# Substitutions in a minibinder against a DUF1428 protein

The target is a DUF1428 domain-containing protein from Pseudomonadota.

Target sequence: MAYIDGVLVPVPVAEQENYAAWTARVSPLFLEYGATRVFDGWGDDIKDGKINDMRTAVVAAQQENVVFSWIEWPSKAVRDEGWEKLMADPRMNESGQPPFDGTRMIFGGFAPIVDISIKNGNPS

Starting binder sequence: MSEKKRKRIERALKAFEKNMEGLFKEDPEIKEAFDKMGLTKESVKKFFEKLYEKHPGVSPYKGAYMLSLFDSN

Predicted structure:
Amino acid sequence: MAYIDGVLVPVPVAEQENYAAWTARVSPLFLEYGATRVFDGWGDDIKDGKINDMRTAVVAAQQENVVFSWIEWPSKAVRDEGWEKLMADPRMNESGQPPFDGTRMIFGGFAPIVDISIKNGNPS
Amino acid sequence: MSEKKRKRIERALKAFEKNMEGLFKEDPEIKEAFDKMGLTKESVKKFFEKLYEKHPGVSPYKGAYMLSLFDSN
């Protein structure tokens, strides 16, 4: 069962193309250290919540969208070893200044409780 | 905090320090802040806040992962 790092971050709408370029440079590094997939999603249909929602969780401003991303790892052990090596890898900083306020990024690891999929022949 | 968790955090900070050698040489004030940082979530959080204010090009993942180690079992 895959182990997941989940990420939520606000990104200015005006920076969408710069964000796409930035994540295209950063995301392959995770694959080098054992991740099996990286997904990076630009908010398309984010719903308002009564108490909270994805926008309030990251303190998104009116001109900002929310990115929801995740990193899939084959196990927590591989994920922990991968991150330790990534902390030492200078290429994490050489990808250029992120086009967003990194201090509002929220991040965490998730162990799978349910992991069900449909085999459809269209792997990403 | 457990000895296993503390050693894991210390190992991650050592790897981070090695990665940041060039930046620390160019900004001795950030190096001093790193050296004075205590091994607590609050102290580490304050260090990364100062780091990102002065050096917004540093990957946000480094701070995010480092802080997560204080919340792990």

Every structure and outcome here is computed, and none comes from measurement.

## Round 1: Pro60Ile

Q: Does Pro60Ile, in binder helix 4, strengthen the predicted hold on the target?

A: No, predicted binding gets weaker. Pro60 nestles against target Trp22, Pro98, Phe100, Gly102 and Met105, whereas the isoleucine variant cannot be placed reliably. The compact proline ring probably fits better than a branched side chain. The starting design remains the current lead, on which each round builds until a variant beats it.

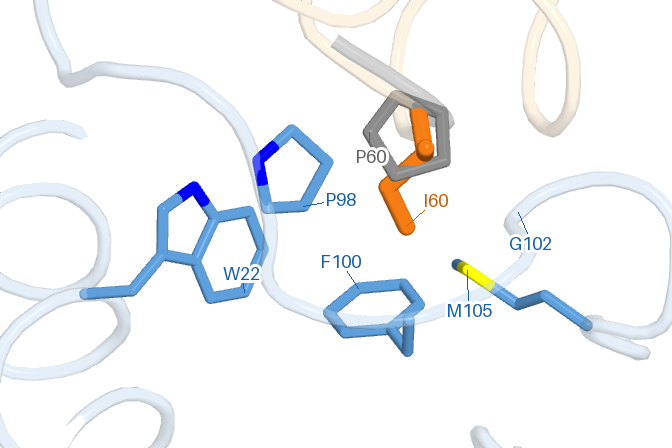
Pro60Ile is shown with the old side chain gray, the new one orange, and target Trp22, Pro98, Phe100, Gly102 and Met105 blue. The close-ups each come from a single predicted structure, whose polar contacts are dashed; the text goes by what most predictions agree on, which may be fewer bonds.

## Round 2: Tyr61Leu

Q: Is the Tyr61Leu variant predicted to be the better binder?

A: No, it is predicted to be worse. From helix 4, Tyr61 reaches target Trp22, Val26, Phe30, Trp83, Met92 and Met105. Leucine loses Val26 and Trp83, and binder Pro60 loses Trp22, suggesting that leucine underfills this aromatic pocket.

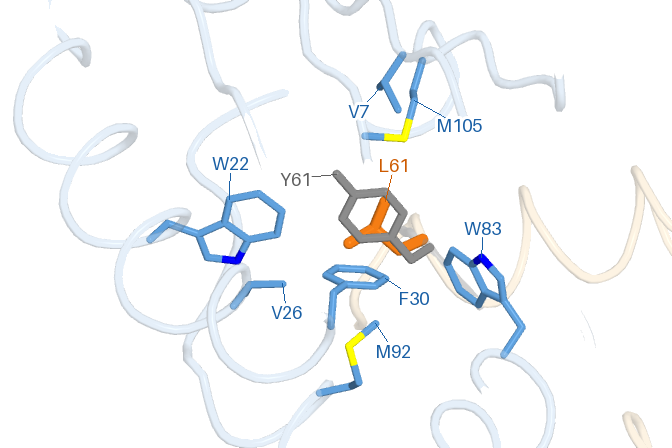
Tyr61Leu appears among target residues including Trp22, Val26, Phe30 and Trp83.

## Round 3: Ala12Leu and Ala64Val

Q: For binding, is Ala12Leu with Ala64Val an upgrade or a downgrade?

A: A predicted upgrade, and both substitutions enter the current lead. In helix 1, Ala12 only grazes target Met87, while leucine rests against Glu84 and Met87. In helix 4, Val64 keeps alanine's contact with target Phe107 and adds Met105. Both plausibly bury more nonpolar surface, though neither can be credited alone.

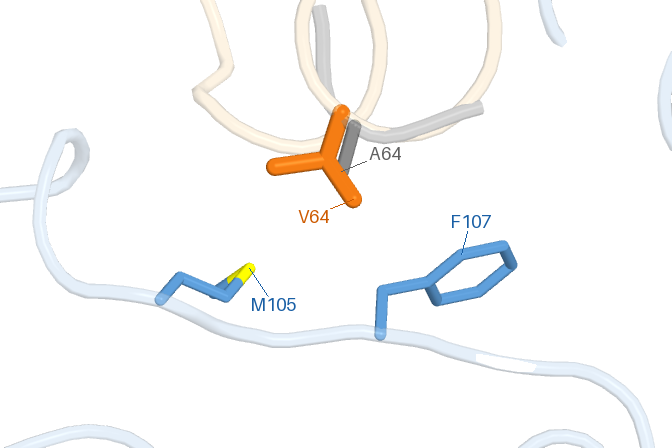
Ala64Val is shown beside target Met105 and Phe107.

## Round 4: Arg11Tyr and Ser68Leu

Q: How do Arg11Tyr and Ser68Leu affect the bound state?

A: It is predicted to be greatly destabilised. In the current lead, Arg11 in helix 1 forms a salt bridge with target Glu84, and Ser68 in helix 4 touches target Phe107. The variant has no dependable placement. Tyrosine cannot supply the charge pairing, and leucine may crowd Phe107, but the effects are not separated.

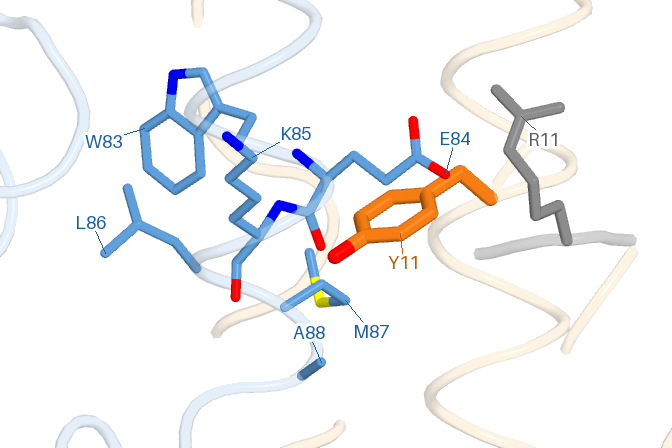
Arg11Tyr is overlaid on the earlier design's pose near target Trp83, Glu84 and Met87.

## Round 5: Phe16Gly and Asn19Gln

Q: Do Phe16Gly and Asn19Gln, both in helix 1, tighten the binder's grip?

A: No, modelled binding weakens. Glycine gives up nearly all of Phe16's contact with target Met87 and may also loosen the helix. Asn19 hydrogen-bonds to target Asn93 and the backbone of Ala88 and Asp89. Of these bonds, glutamine keeps only that to Asp89, although it now touches target Pro90. Either substitution could be responsible.

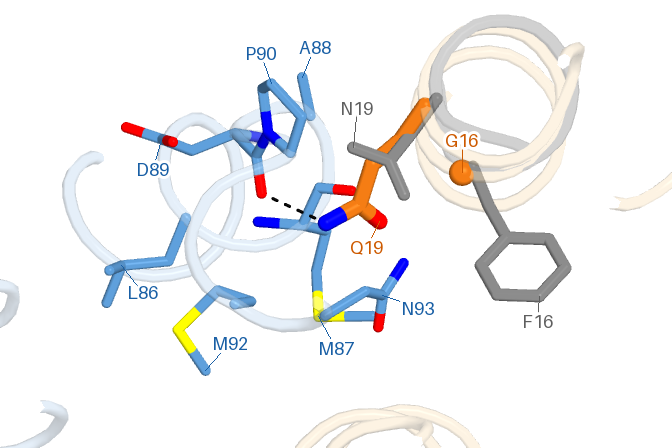
Phe16Gly and Asn19Gln appear beside target Met87, Ala88, Asp89, Pro90 and Asn93.

## Round 6: Pro56Gln and Gly57Tyr

Q: Is the variant with Pro56Gln and Gly57Tyr predicted to bind better?

A: No, it is predicted to be far worse. Both positions lie in the loop before helix 4. Gln56 keeps proline's contact with target Gln97 and adds a hydrogen bond, while Tyr57, like glycine, only skims the target. Binder Lys62 loses contact with target Asn93. These small changes hardly explain the drop, which may reflect an altered loop shape.

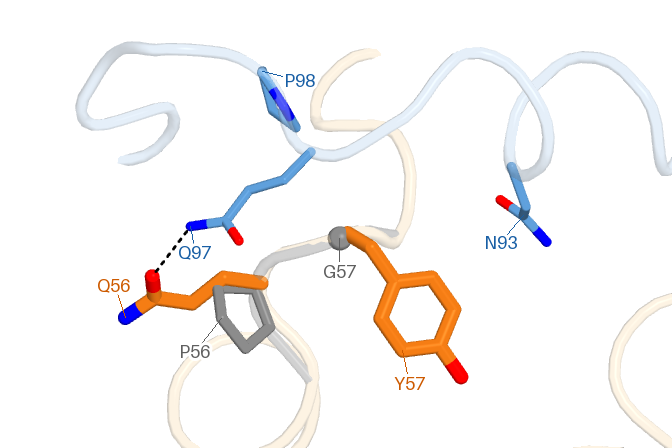
Pro56Gln and Gly57Tyr are shown with target Asn93, Gln97 and Pro98.

## Round 7: Phe16Leu

Q: Is Phe16Leu an upgrade or a downgrade for binding?

A: A predicted downgrade. Phe16 lies against target Met87, which leucine scarcely reaches here, and binder Ser59 and Lys62 lose their contacts with target Asn93. Aromatic rings pair well with methionine, and this one may also help position helix 1.

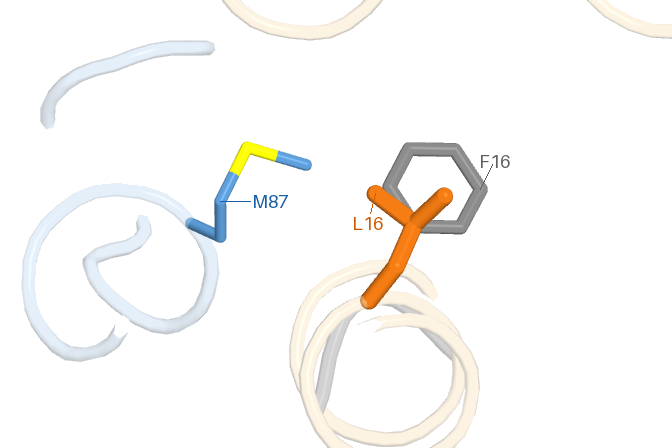
Phe16Leu appears next to target Met87.

## Round 8: Leu12Glu and Asn19Arg

Q: What do Leu12Glu and Asn19Arg do to the bound state?

A: The modelled complex is strongly destabilised. Glu12 trades leucine's packing against target Glu84 and Met87 for a negative charge near Glu84, which probably repels it. Arg19 bonds to the backbone of target Met87 in place of asparagine's hydrogen bonds. Binder Arg8 also loses its salt bridge to target Asp80.

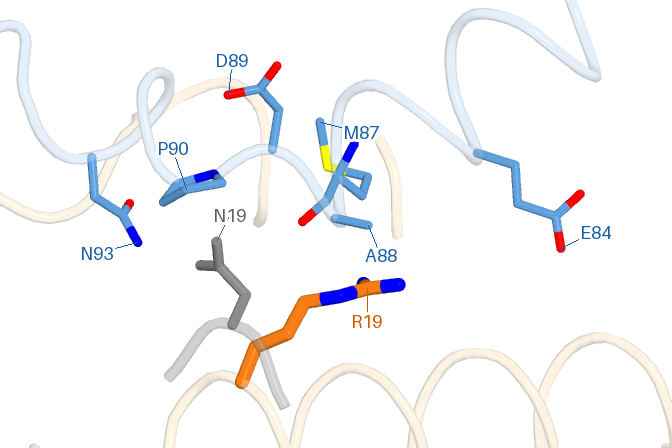
Asn19Arg is shown near target Glu84, Met87, Ala88, Asp89 and Asn93.

## Round 9: Gly57Asn and Ser59Ile

Q: Do the loop substitutions Gly57Asn and Ser59Ile strengthen binding?

A: No, predicted binding is much weaker. Gly57 makes little contact, but Ser59 touches target Met92 and hydrogen-bonds through its backbone to target Asn93. The variant's position is too uncertain to assign contacts. The loop may need glycine's flexibility, serine's small size, or both.

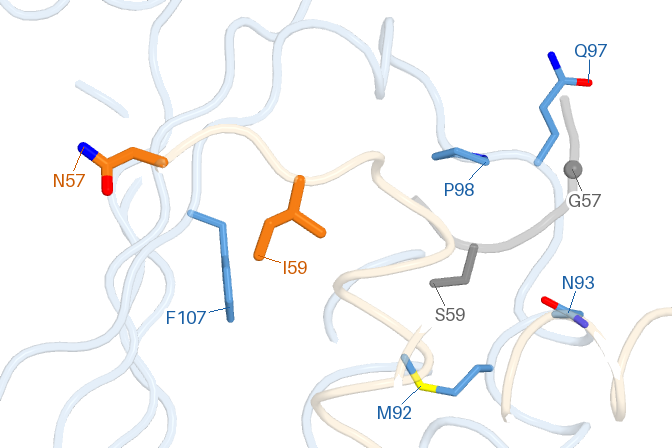
Gly57Asn and Ser59Ile are overlaid on the earlier pose near target Met92, Asn93, Gln97 and Pro98.

## Round 10: Arg8Ser and Pro60Val

Q: Are Arg8Ser and Pro60Val expected to make a better binder?

A: No, the prediction is far worse. In helix 1, serine forfeits Arg8's salt bridge with target Asp80. Val60 retains target Phe100, Gly102 and Met105 but loses Trp22 and Pro98. As in round 1, a branched residue seems a poor replacement for proline, although the lost charge may contribute.

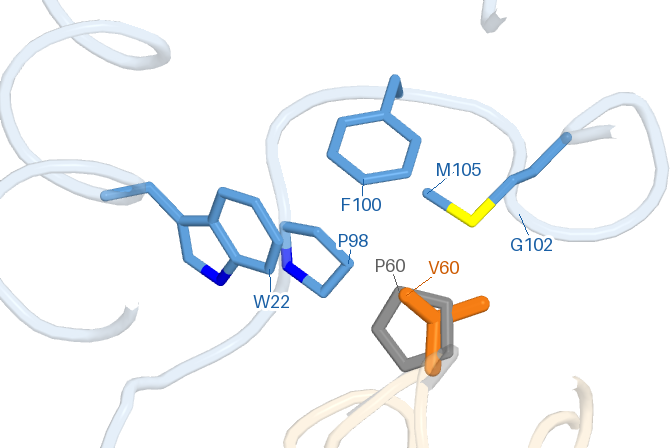
Pro60Val appears among target Trp22, Pro98, Phe100, Gly102 and Met105.

## Round 11: Pro56Thr

Q: For binding, is Pro56Thr an upgrade or a downgrade?

A: A large predicted downgrade. Threonine keeps the contact with target Gln97 and adds a hydrogen bond to it. Other contacts appear elsewhere, but binder Ser59 loses its backbone bond to target Asn93. The contacts alone do not explain the result. With round 6, it suggests that proline's rigidity matters more than an exposed hydrogen bond.

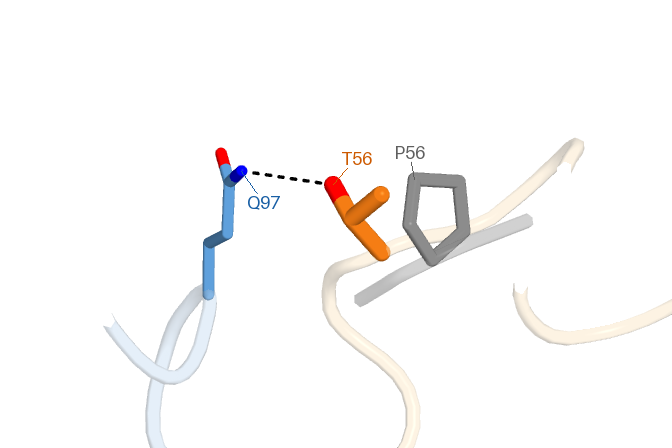
Pro56Thr is shown beside target Gln97.

## Round 12: Leu12Lys and Asn19Ile

Q: How would you characterise the impact of Leu12Lys and Asn19Ile on the bound state?

A: It is greatly destabilised in the prediction. No trustworthy arrangement emerges, so the cause is uncertain. Lysine brings charge to where leucine meets target Glu84 and the nonpolar Met87, and isoleucine lacks the polar group that asparagine offers to target Ala88, Asp89 and Asn93.

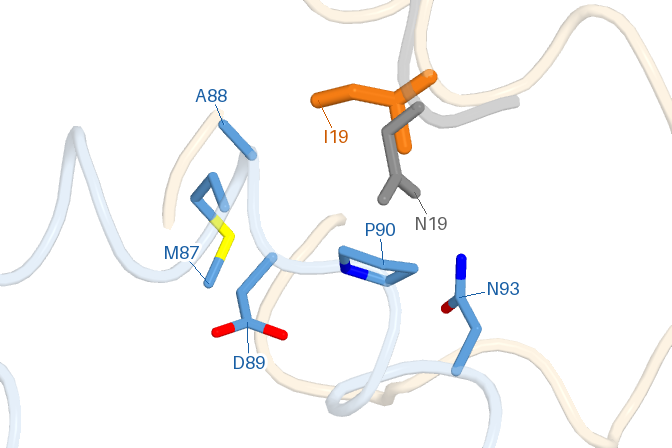
Asn19Ile appears with target Met87, Ala88, Asp89, Pro90 and Asn93.

## Round 13: Tyr61Trp and Tyr65Phe

Q: Do Tyr61Trp and Tyr65Phe, in helix 4, strengthen the binder's hold?

A: No, computed binding becomes far weaker. Trp61 gains target Val7 and Phe107 but loses Trp22 and Val26. Phe65 keeps target Trp83 and Met87 but loses Phe107. Binder Arg8 and Leu12 also part from target Asp80 and Met87, respectively, hinting that the altered rings seat the binder differently.

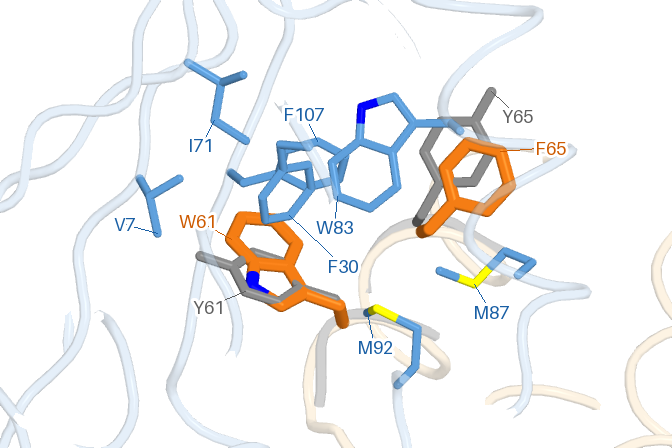
Tyr61Trp and Tyr65Phe are shown among target Val7, Phe30, Trp83, Met87 and Phe107.

## Round 14: Lys62Leu

Q: Is the Lys62Leu variant predicted to be the better binder?

A: Yes, it is predicted to be far better and becomes the current lead. In helix 4, Lys62 touches target Met87 and Asn93 and hydrogen-bonds to the Met87 backbone. Leucine gives up that bond and lies against Met87 and Met92, whose nonpolar side chains probably favor an uncharged partner. Binder Ala15 and Asn19 also gain contact with target Met87, and binder Val58 with target Asn93.

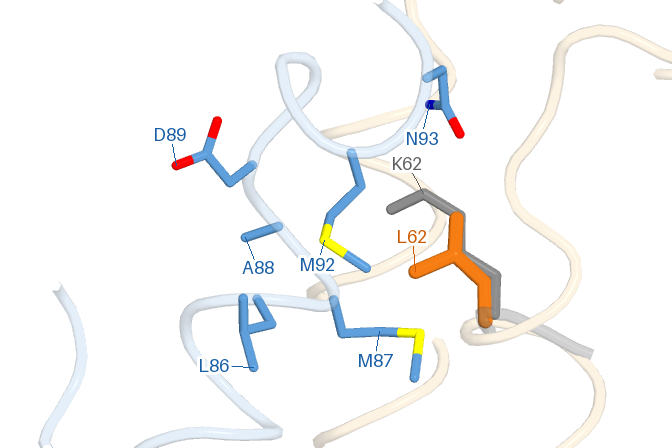
Lys62Leu appears beside target Met87, Met92 and Asn93.

## Round 15: Asn19Gln

Q: Is Asn19Gln alone an upgrade or a downgrade for binding?

A: A large predicted downgrade. Glutamine keeps hydrogen bonds to target Met87 and Asn93, and bonds to the backbone of Leu86 instead of Asp89. Binder Val58 and Ser59 lose their packing against target Asn93 and Met92, respectively. The longer side chain may nudge this target loop away.

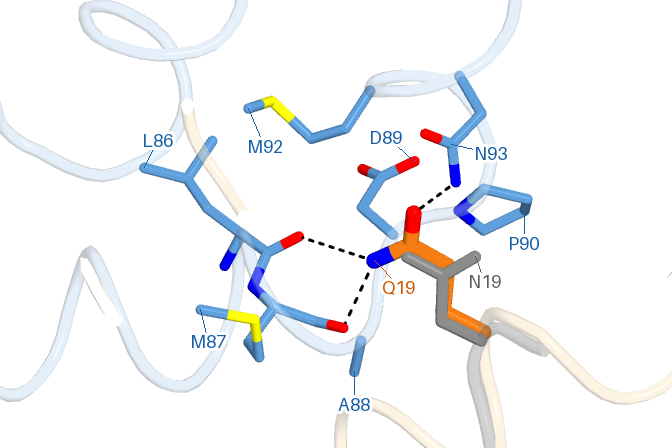
Asn19Gln is shown with target Leu86, Met87, Asp89, Pro90 and Asn93.

## Round 16: Phe16Leu and Ser59Ala

Q: How do Phe16Leu and Ser59Ala affect the bound state?

A: It is predicted to be strongly destabilised. Leu16 still meets target Met87. Ala59 still touches target Met92, and its backbone hydrogen bond moves there from Asn93. These contacts leave the drop unexplained, though Phe16Leu also fares worse alone in round 7.

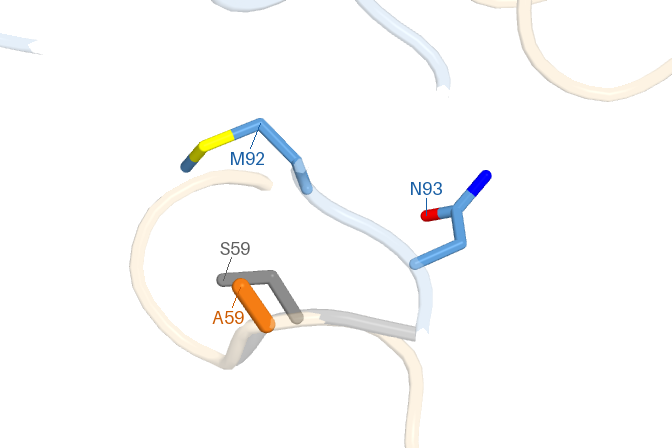
Ser59Ala appears next to target Met92 and Asn93.

## Round 17: Ser2Thr

Q: Does Ser2Thr strengthen the hold on the target?

A: No, predicted binding stays roughly where it is. Neither residue makes a lasting target contact from this spot near the binder's N-terminus, and the current lead keeps serine.

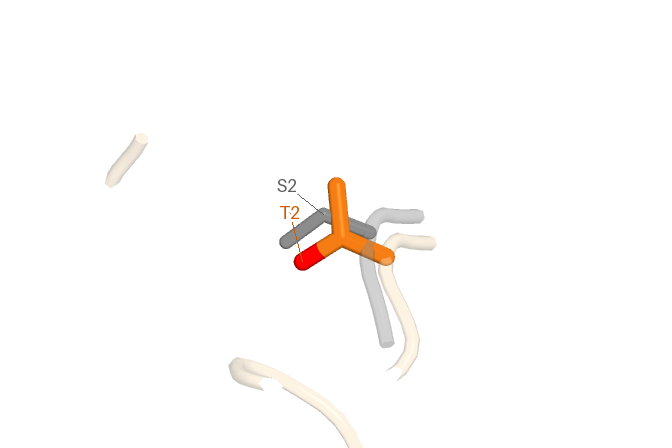
Ser2Thr is shown with no target residue near enough to draw.

## Round 18: Asn19Gly

Q: Is the Asn19Gly variant predicted to bind better?

A: Yes, it is predicted to be better and becomes the current lead. Glycine drops asparagine's bonds to the target backbone and reaches target Asn93 through its own backbone. Binder Ala15 loses target Met87 and Ala88, and binder Tyr61 loses target Met92, so the contacts do not explain the gain. Relief of crowding is plausible, since every variant with a larger residue here fares worse.

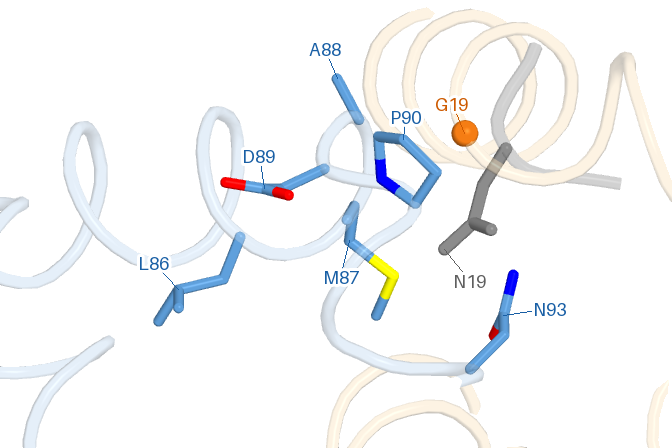
Asn19Gly appears beside target Met87, Ala88, Asp89 and Asn93.

## Round 19: Leu12Gln and Lys18Ile

Q: For binding, is Leu12Gln with Lys18Ile an upgrade or a downgrade?

A: A large predicted downgrade, and neither is kept. In helix 1, Leu12 rests against target Glu84 and Met87, while Lys18 only brushes target Ala88. The variant cannot be positioned with confidence. Polar glutamine may suit Met87 poorly, but Lys18Ile could also contribute.

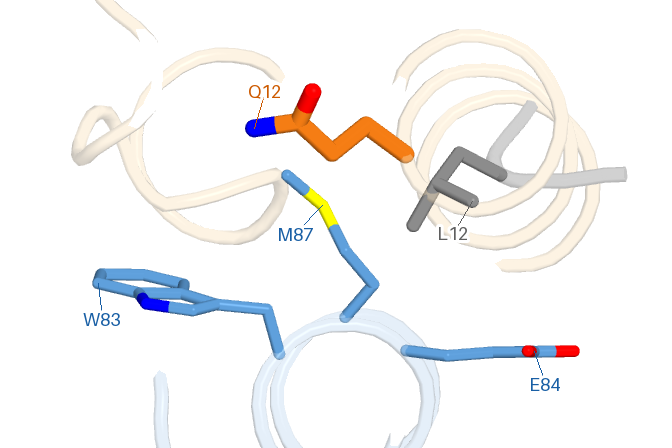
Leu12Gln is overlaid on the earlier pose near target Trp83, Glu84 and Met87.

## The final design

The best design overall carries Ala12Leu, Asn19Gly, Lys62Leu and Ala64Val. It is predicted to bind far better than the starting design, with a confidently modelled interface.

Final sequence: MSEKKRKRIERLLKAFEKGMEGLFKEDPEIKEAFDKMGLTKESVKKFFEKLYEKHPGVSPYLGVYMLSLFDSN

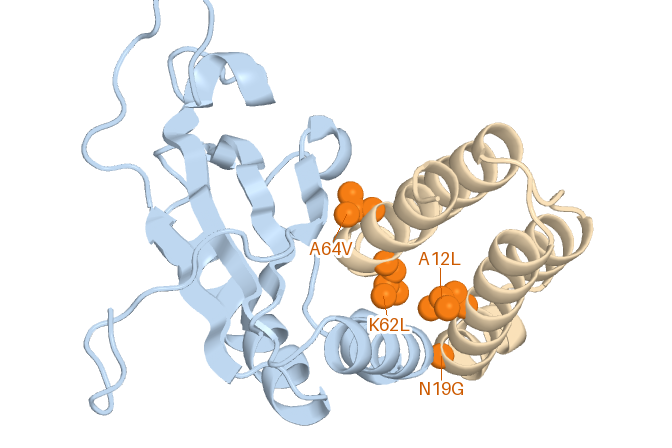
The final complex shows the target in pale blue, the binder in pale orange, and side chains that differ from the start as orange spheres.

## What this target wants from a binder

The predictions favor a largely nonpolar interface carried by binder helix 4. Pro60 and Tyr61 fit around target Trp22, Tyr65 lies against target Trp83, Met87 and Phe107, and Val64 meets target Met105 and Phe107. The clearest gain comes from leucine at binder position 62, against target Met87 and Met92.

On helix 1, they favor nonpolar Leu12 and aromatic Phe16 against target Met87, with glycine at position 19. Paired substitutions also tentatively support keeping binder Arg8 and Arg11, and small residues at 57, 59 and 68.

The predictions argue against replacing binder Pro56 or Pro60, shrinking Phe16 or Tyr61, or adding bulk at position 19. Polar or charged residues at position 12 also look unfavorable, though they are tested only in pairs. Overall, nonpolar fit and loop shape appear to matter more than extra hydrogen bonds.